Researcher: The target is Replication factor A protein 3 from Candida, and the binder is a nanobody.

Target sequence: MSKIILIPSSLPQEYPDASISTPQRLRILAQVRQYIIHESTIIIDKVPTVTSQQSTPVKVDIFSGVVPGTIVNIDALYDGDTINPVEIYEVNGANFTPDNLQLIED

Starting nanobody: EVQLLESGGGEVQPGGSLRLSCAASGFTFSSNTMSWYRQAPGKQREWVSVIVKGGATDYAESVKGRFTISRDNAKNTLYLQMSSLRAEDTAVYYCAVHSLTPGHRVSPAWGQGTLVTVKP

The predicted pose of the binder on its target:
Amino acid sequence: MSKIILIPSSLPQEYPDASISTPQRLRILAQVRQYIIHESTIIIDKVPTVTSQQSTPVKVDIFSGVVPGTIVNIDALYDGDTINPVEIYEVNGANFTPDNLQLIED
Amino acid sequence: EVQLLESGGGEVQPGGSLRLSCAASGFTFSSNTMSWYRQAPGKQREWVSVIVKGGATDYAESVKGRFTISRDNAKNTLYLQMSSLRAEDTAVYYCAVHSLTPGHRVSPAWGQGTLVTVKP
Repeated sequence: MSKIILIPSSLPQEYPDASISTPQRLRILAQVRQYIIHESTIIIDKVPTVTSQQSTPVKVDIFSGVVPGTIVNIDALYDGDTINPVEIYEVNGANFTPDNLQLIED
Repeated sequence: EVQLLESGGGEVQPGGSLRLSCAASGFTFSSNTMSWYRQAPGKQREWVSVIVKGGATDYAESVKGRFTISRDNAKNTLYLQMSSLRAEDTAVYYCAVHSLTPGHRVSPAWGQGTLVTVKP
């Protein structure tokens, strides 16, 4: 069963038992804050219009450049240490609110 | 350039086993997430399994318990051990790497595929 994660920095608290042997397959909706080209990483954080909960930026290894400000849907495998993207989708054309979350499903 | 070459496909009876191999070159194999996909006749390509750089794995529900993904970083080779094969597993199987490429969407590099046929 997939969950949509809105606060990437909350994963250690939400899944304290995640590990390499018991990874968690998750769908993460986040905004790209920065792309660090020489490290092939992005910094992601919550989409502010979707939730007012506190969040802190999280570093994610990715395969290609994503423009800062882009909202992404990340199909990820969380192993307790690292968010490992399996696929990343740019989410286009929607004003997101808590009521509109179904628009980012497959 | 990224090169992926699948092998090990063939014909097998239901309940049988096959091991697929994918020889990889042109990227740092051990640092990249690798996946298997398959495409059955008349269907869209579907994800089968993934292994991430830390070693964690996941599987499509339809293959859990029957297929095992693994990698040998010394040989730059990805494997898919398939057991308890069923007719619905008949497909061309593709190795994929989620390598570093330009653009804002992750686009896996693909091999040419290897055909697995499970006879009725």

Where does the nanobody sit?

Modeller: On target strands carrying R25, D61, L77 and N84 through I88, and on the neighbouring loops. Numbering is sequential along each chain, not by an antibody scheme. All structures and binding outcomes here are computed predictions, not measurements.

Researcher: The binder's D58, in CDR2, forms a salt bridge with target R25 and rests against L77. Is it true that D58K would leave binding unaffected?

Modeller: No, predicted binding drops sharply, and the variant cannot be placed reliably. Lysine probably turns attraction to the target's R25 into repulsion. The start remains the incumbent, the best design so far.

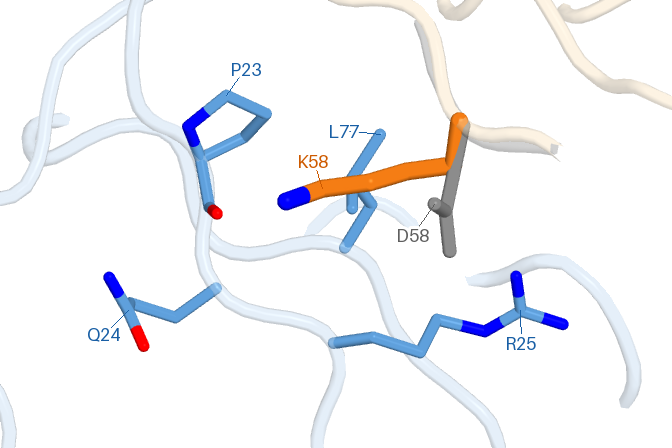
D58K laid onto the earlier pose, with the old side chain gray, the new one orange and target P23, Q24, R25 and L77 blue. Each close-up shows one of several predicted models, with close polar atoms joined by dashes; the text counts only contacts that most of the models share.

Researcher: D58M replaces the same aspartate, while R105W changes a CDR3 residue lying against target Y89. What does the pair do to affinity?

Modeller: It lowers predicted affinity greatly, with no dependable pose. Losing the salt bridge is a plausible cause, but the mutations' effects cannot be separated.

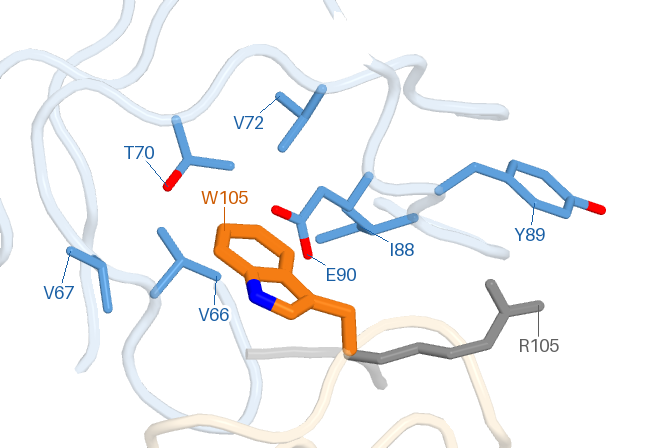
R105W near target V66, I88, Y89 and E90.

Researcher: H98 in CDR3 touches target V86 and hydrogen-bonds to its backbone. Is H98V tolerated without loss of affinity?

Modeller: Yes, and predicted affinity even improves, making this the incumbent. Valine meets target V86 and I88, while the binder's V2 and V97 gain contact with target F63. Better nonpolar packing seems to outweigh the lost hydrogen bond.

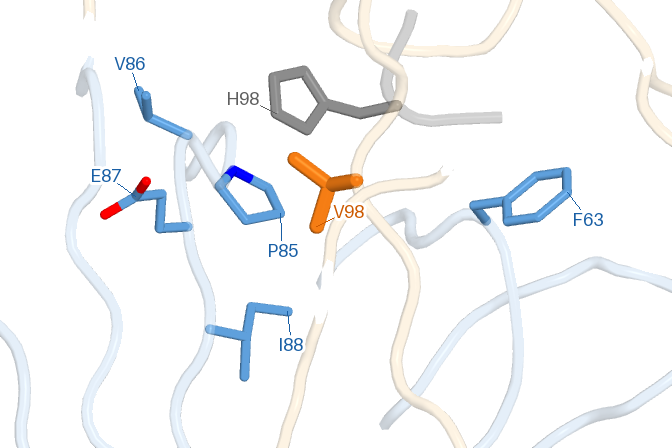
H98V with target F63, V86 and I88.

Researcher: V52 in CDR2 sits against target L77 and N84. Would V52L make the binder better?

Modeller: Probably not; it looks far worse in the prediction. Leucine touches the same residues, so the contacts don't explain it. Its longer, differently branched side chain may fit poorly.

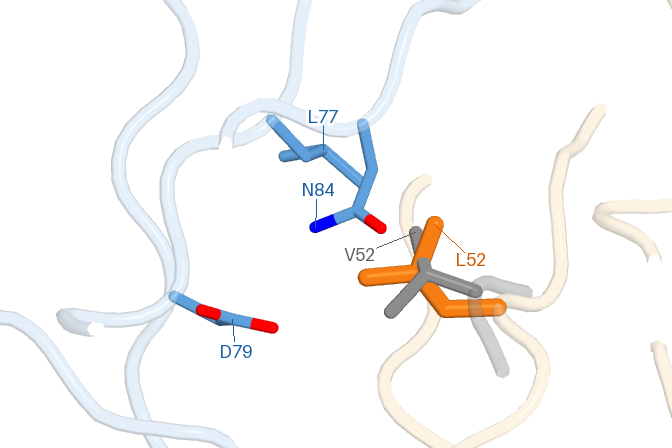
V52L beside target L77, D79 and N84.

Researcher: L100 in CDR3 contacts target V66 and I88, with a backbone hydrogen bond to S64. How would you describe the impact of L100I on binding?

Modeller: Predicted to be negligible, so the incumbent stays. Isoleucine touches target G65, V66 and I88, but the hydrogen bond goes, as does the contact between binder V98 and target I88. Gains and losses may cancel.

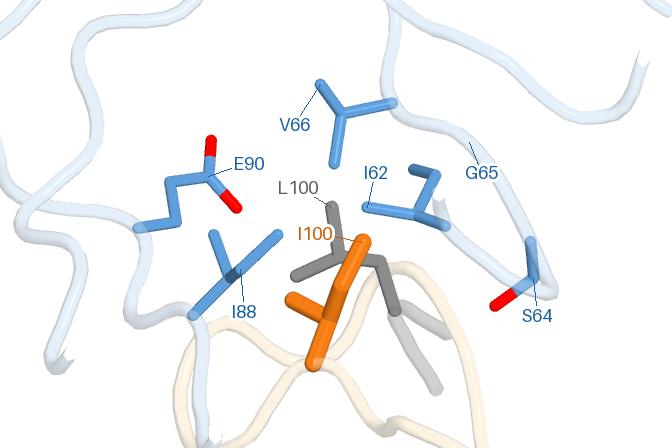
L100I among target S64, G65, V66 and I88.

Researcher: F27 in CDR1 leans on target F63. Is it true that F27Y would leave binding unaffected?

Modeller: Yes, predicted binding is essentially unaffected. Tyrosine keeps that aromatic contact, and its hydroxyl apparently adds little. The incumbent keeps F27.

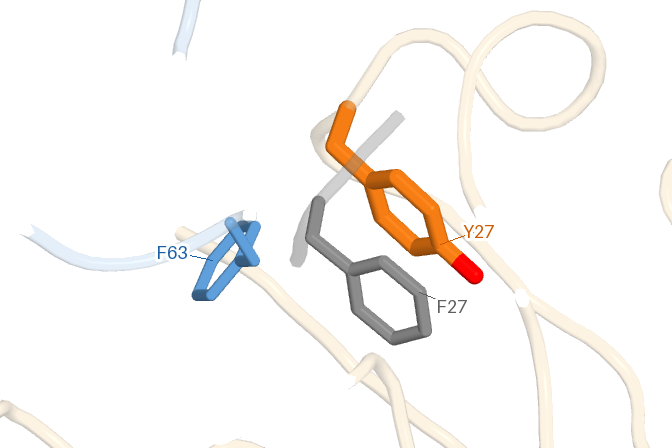
F27Y next to target F63.

Researcher: T33 in CDR1 grazes target N84 and P85, and G54 in CDR2 just reaches target I20. Tell me what T33F with G54I does to affinity.

Modeller: It lowers computed affinity severely, and the pose becomes uncertain. There may be no room for one or both bulky hydrophobic side chains, though neither can be singled out.

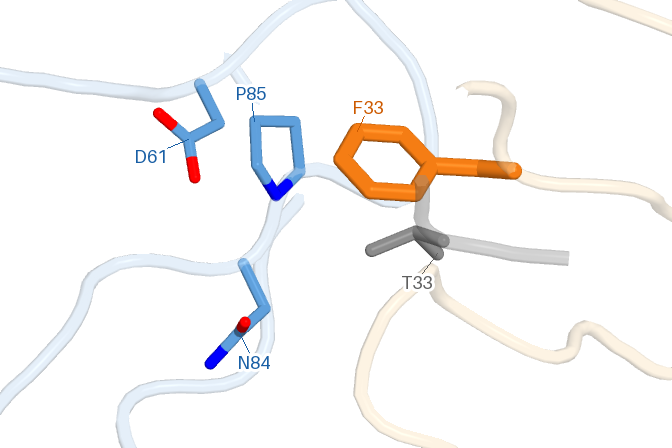
T33F with target D61, N84 and P85.

Researcher: Back at the binder's F27, against target F63, is F27W tolerated without loss of affinity?

Modeller: Yes, with predicted affinity unchanged, though it isn't carried forward. Tryptophan also lies against the target's F63, suggesting that this position accepts aromatic rings of different sizes.

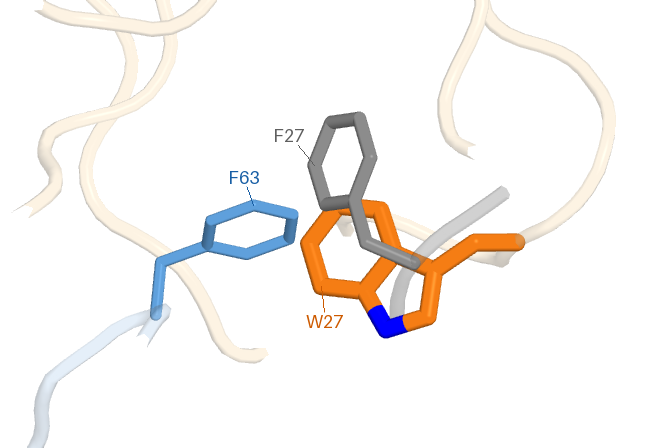
F27W next to target F63.

Researcher: Would D58E, at the binder's contact with target R25 and L77, make the binder better?

Modeller: Probably not; modelled binding looks worse. Glutamate keeps the salt bridge and lies against both residues, and binder T33 gains contact with target P85, so the contacts offer no clear cause. The extra methylene may make the pairing geometry less favorable.

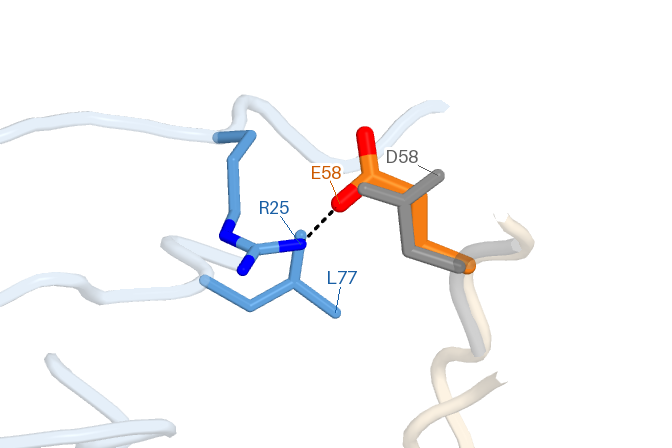
D58E with target R25 and L77.

Researcher: The binder's T33 only brushes target N84 and P85. How would you describe the impact of T33S?

Modeller: Most likely negligible, by the prediction, and the incumbent stands. Serine makes the same faint contacts, so threonine's methyl group probably contributes little.

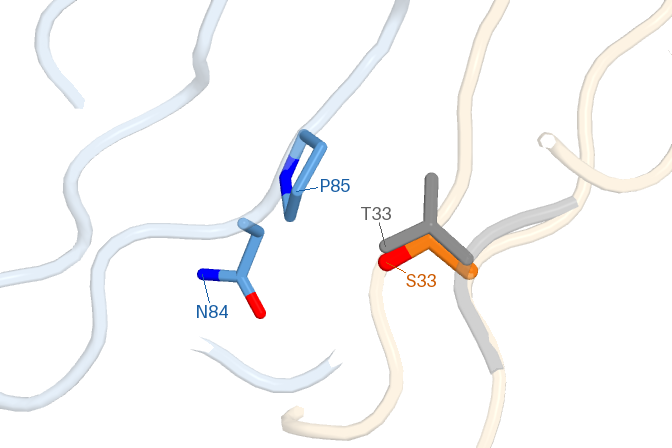
T33S beside target N84 and P85.

Researcher: The binder's G54 skims target I20, while its L100 contacts target S64, V66 and I88. Is it true that G54R with L100I would leave binding unaffected?

Modeller: No, binding is predicted to rise, and both mutations enter the incumbent. R54 lies along target I20, D79 and D81, forming salt bridges with the aspartates, while I100 touches target V66 and I88. Since L100I alone made little difference on the same background, the gain probably comes from arginine reaching that acidic loop.

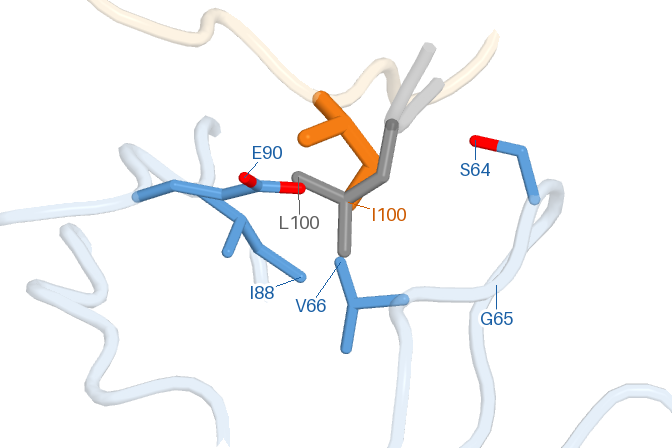
L100I with target S64, V66 and I88.

Researcher: R54E replaces that salt-bridging arginine, and S99N changes a CDR3 residue that scarcely meets target S64. Tell me what they do to affinity.

Modeller: They lower predicted affinity substantially. E54 keeps only the contact with target I20, while N99 touches target F63 and hydrogen-bonds to S64. A negative charge near the target's D79 and D81 is the likelier problem, but this variant doesn't isolate it.

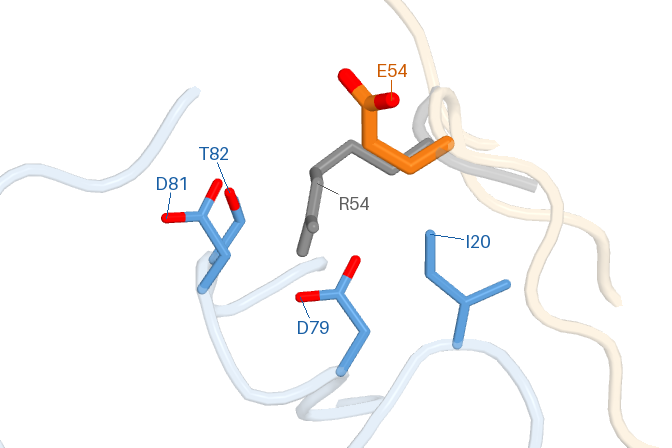
R54E near target I20, D79, D81 and T82.

Researcher: V50 in CDR2 rests on target V86. Is V50I tolerated without loss of affinity?

Modeller: No, a loss is predicted. Isoleucine still meets the target's V86, so the contacts leave this unexplained. Perhaps the space is already snug around valine.

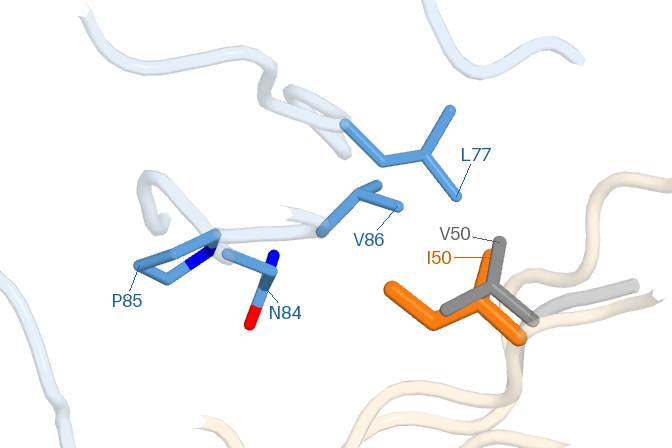
V50I with target L77, N84, P85 and V86.

Researcher: The incumbent still has D58, paired with target R25 and touching L77. Would D58W make the binder better?

Modeller: Probably not; computed binding looks worse. Tryptophan covers target P23, R25 and L77, and hydrogen bonds appear from binder R54 to the backbone of target D79 and from binder R105 to target Y89. These apparently fail to make up for aspartate's salt bridge and compact fit.

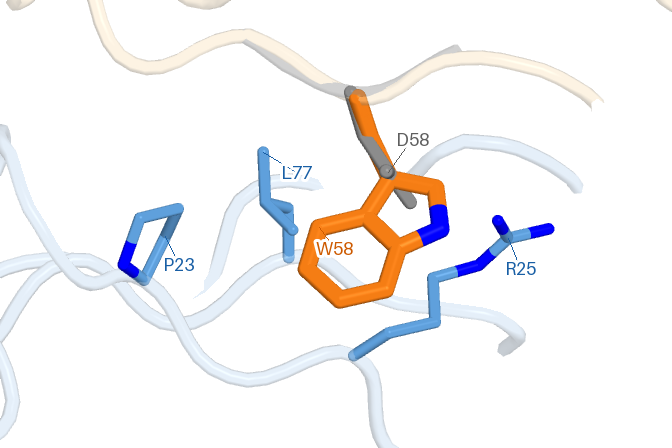
D58W with target P23, R25 and L77.

Researcher: The binder's I100 sits against target V66 and I88. How would you describe the impact of I100R on binding?

Modeller: It is expected to be negligible, so I100 stays. The packing gives way to a hydrogen bond between the backbones of binder R100 and target I88. With leucine, isoleucine and arginine faring alike, the side chain here seems to matter little.

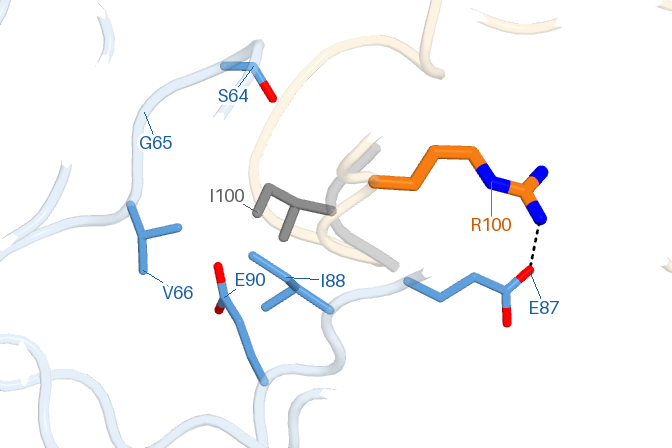
I100R among target V66, E87, I88 and E90.

Researcher: In the incumbent, V98 now rests on target P85. Is it true that V98G would leave binding unaffected?

Modeller: No, predicted binding rises, and this variant becomes the incumbent. Glycine only grazes target F63, and binder I100 loses contact with target V66, so the contacts don't account for the gain. Histidine, valine and glycine are successively smaller, and less bulk or a freer backbone may help CDR3 settle.

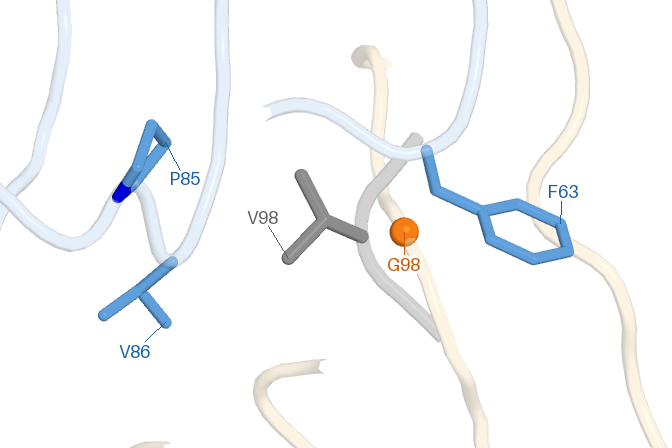
V98G with target F63, P85 and V86.

Researcher: Its CDR3 neighbour V97 lies against target F63. Tell me what V97K does to affinity.

Modeller: It lowers predicted affinity steeply. Lysine hardly reaches the target's F63, and the binder's V2 and F27 lose their contacts with that ring too. A charge probably disrupts the whole hydrophobic cluster.

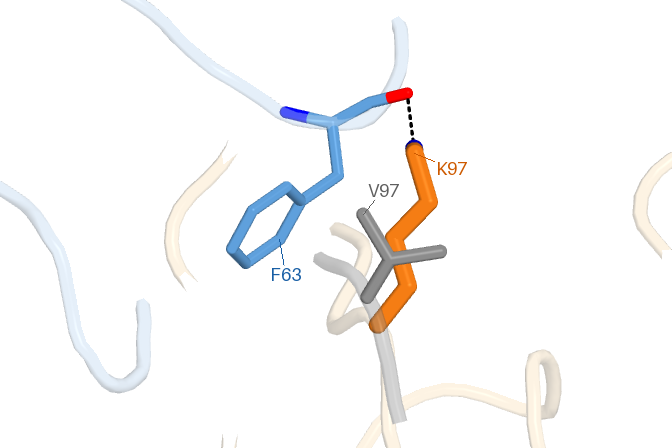
V97K next to target F63.

Researcher: Which design ranks highest overall?

Modeller: The one carrying G54R, H98G and L100I relative to the start. It is predicted to bind far better than the starting nanobody, and its interface is modelled with confidence.

Its sequence: EVQLLESGGGEVQPGGSLRLSCAASGFTFSSNTMSWYRQAPGKQREWVSVIVKRGATDYAESVKGRFTISRDNAKNTLYLQMSSLRAEDTAVYYCAVGSITPGHRVSPAWGQGTLVTVKP

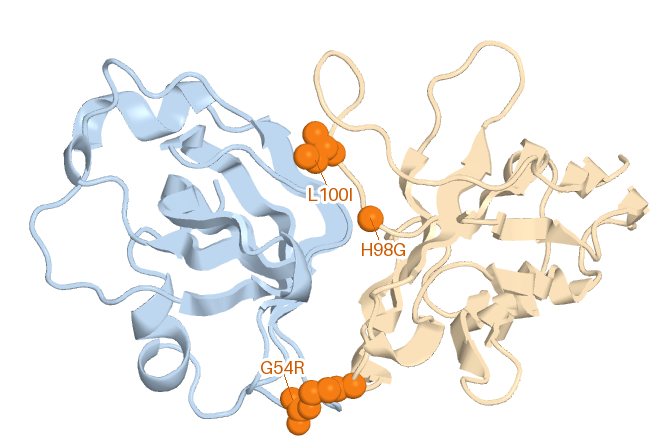
The whole final complex, with the target pale blue, the binder pale orange and the side chains that differ from the start as orange spheres.

Researcher: What does this target want from a binder?

Modeller: The predictions favor a CDR2 with charges matched to the target: aspartate at 58 for target R25, and arginine at 54 for target D79 and D81. They also favor compact valines at binder positions 50 and 52, against target V86 and L77 respectively, and a nonpolar cluster of binder V2, V97 and an aromatic residue at 27 around target F63. Glycine does best of the residues tried at binder position 98, serine or threonine suits 33, and 100 is permissive.

The modelled interface also pairs binder K53 with target D61, Y37 with target E87, W47 with target R25 and V86, A56 with target I20 and P23, and V106 with target S64, though no variant tests these.

On the binder, the predictions argue against replacing D58, even with glutamate, enlarging V50 or V52, or putting lysine at 97. An acid at 54 and bulky hydrophobic residues at 33 and 54 also look unfavorable, although that evidence comes only from paired mutations.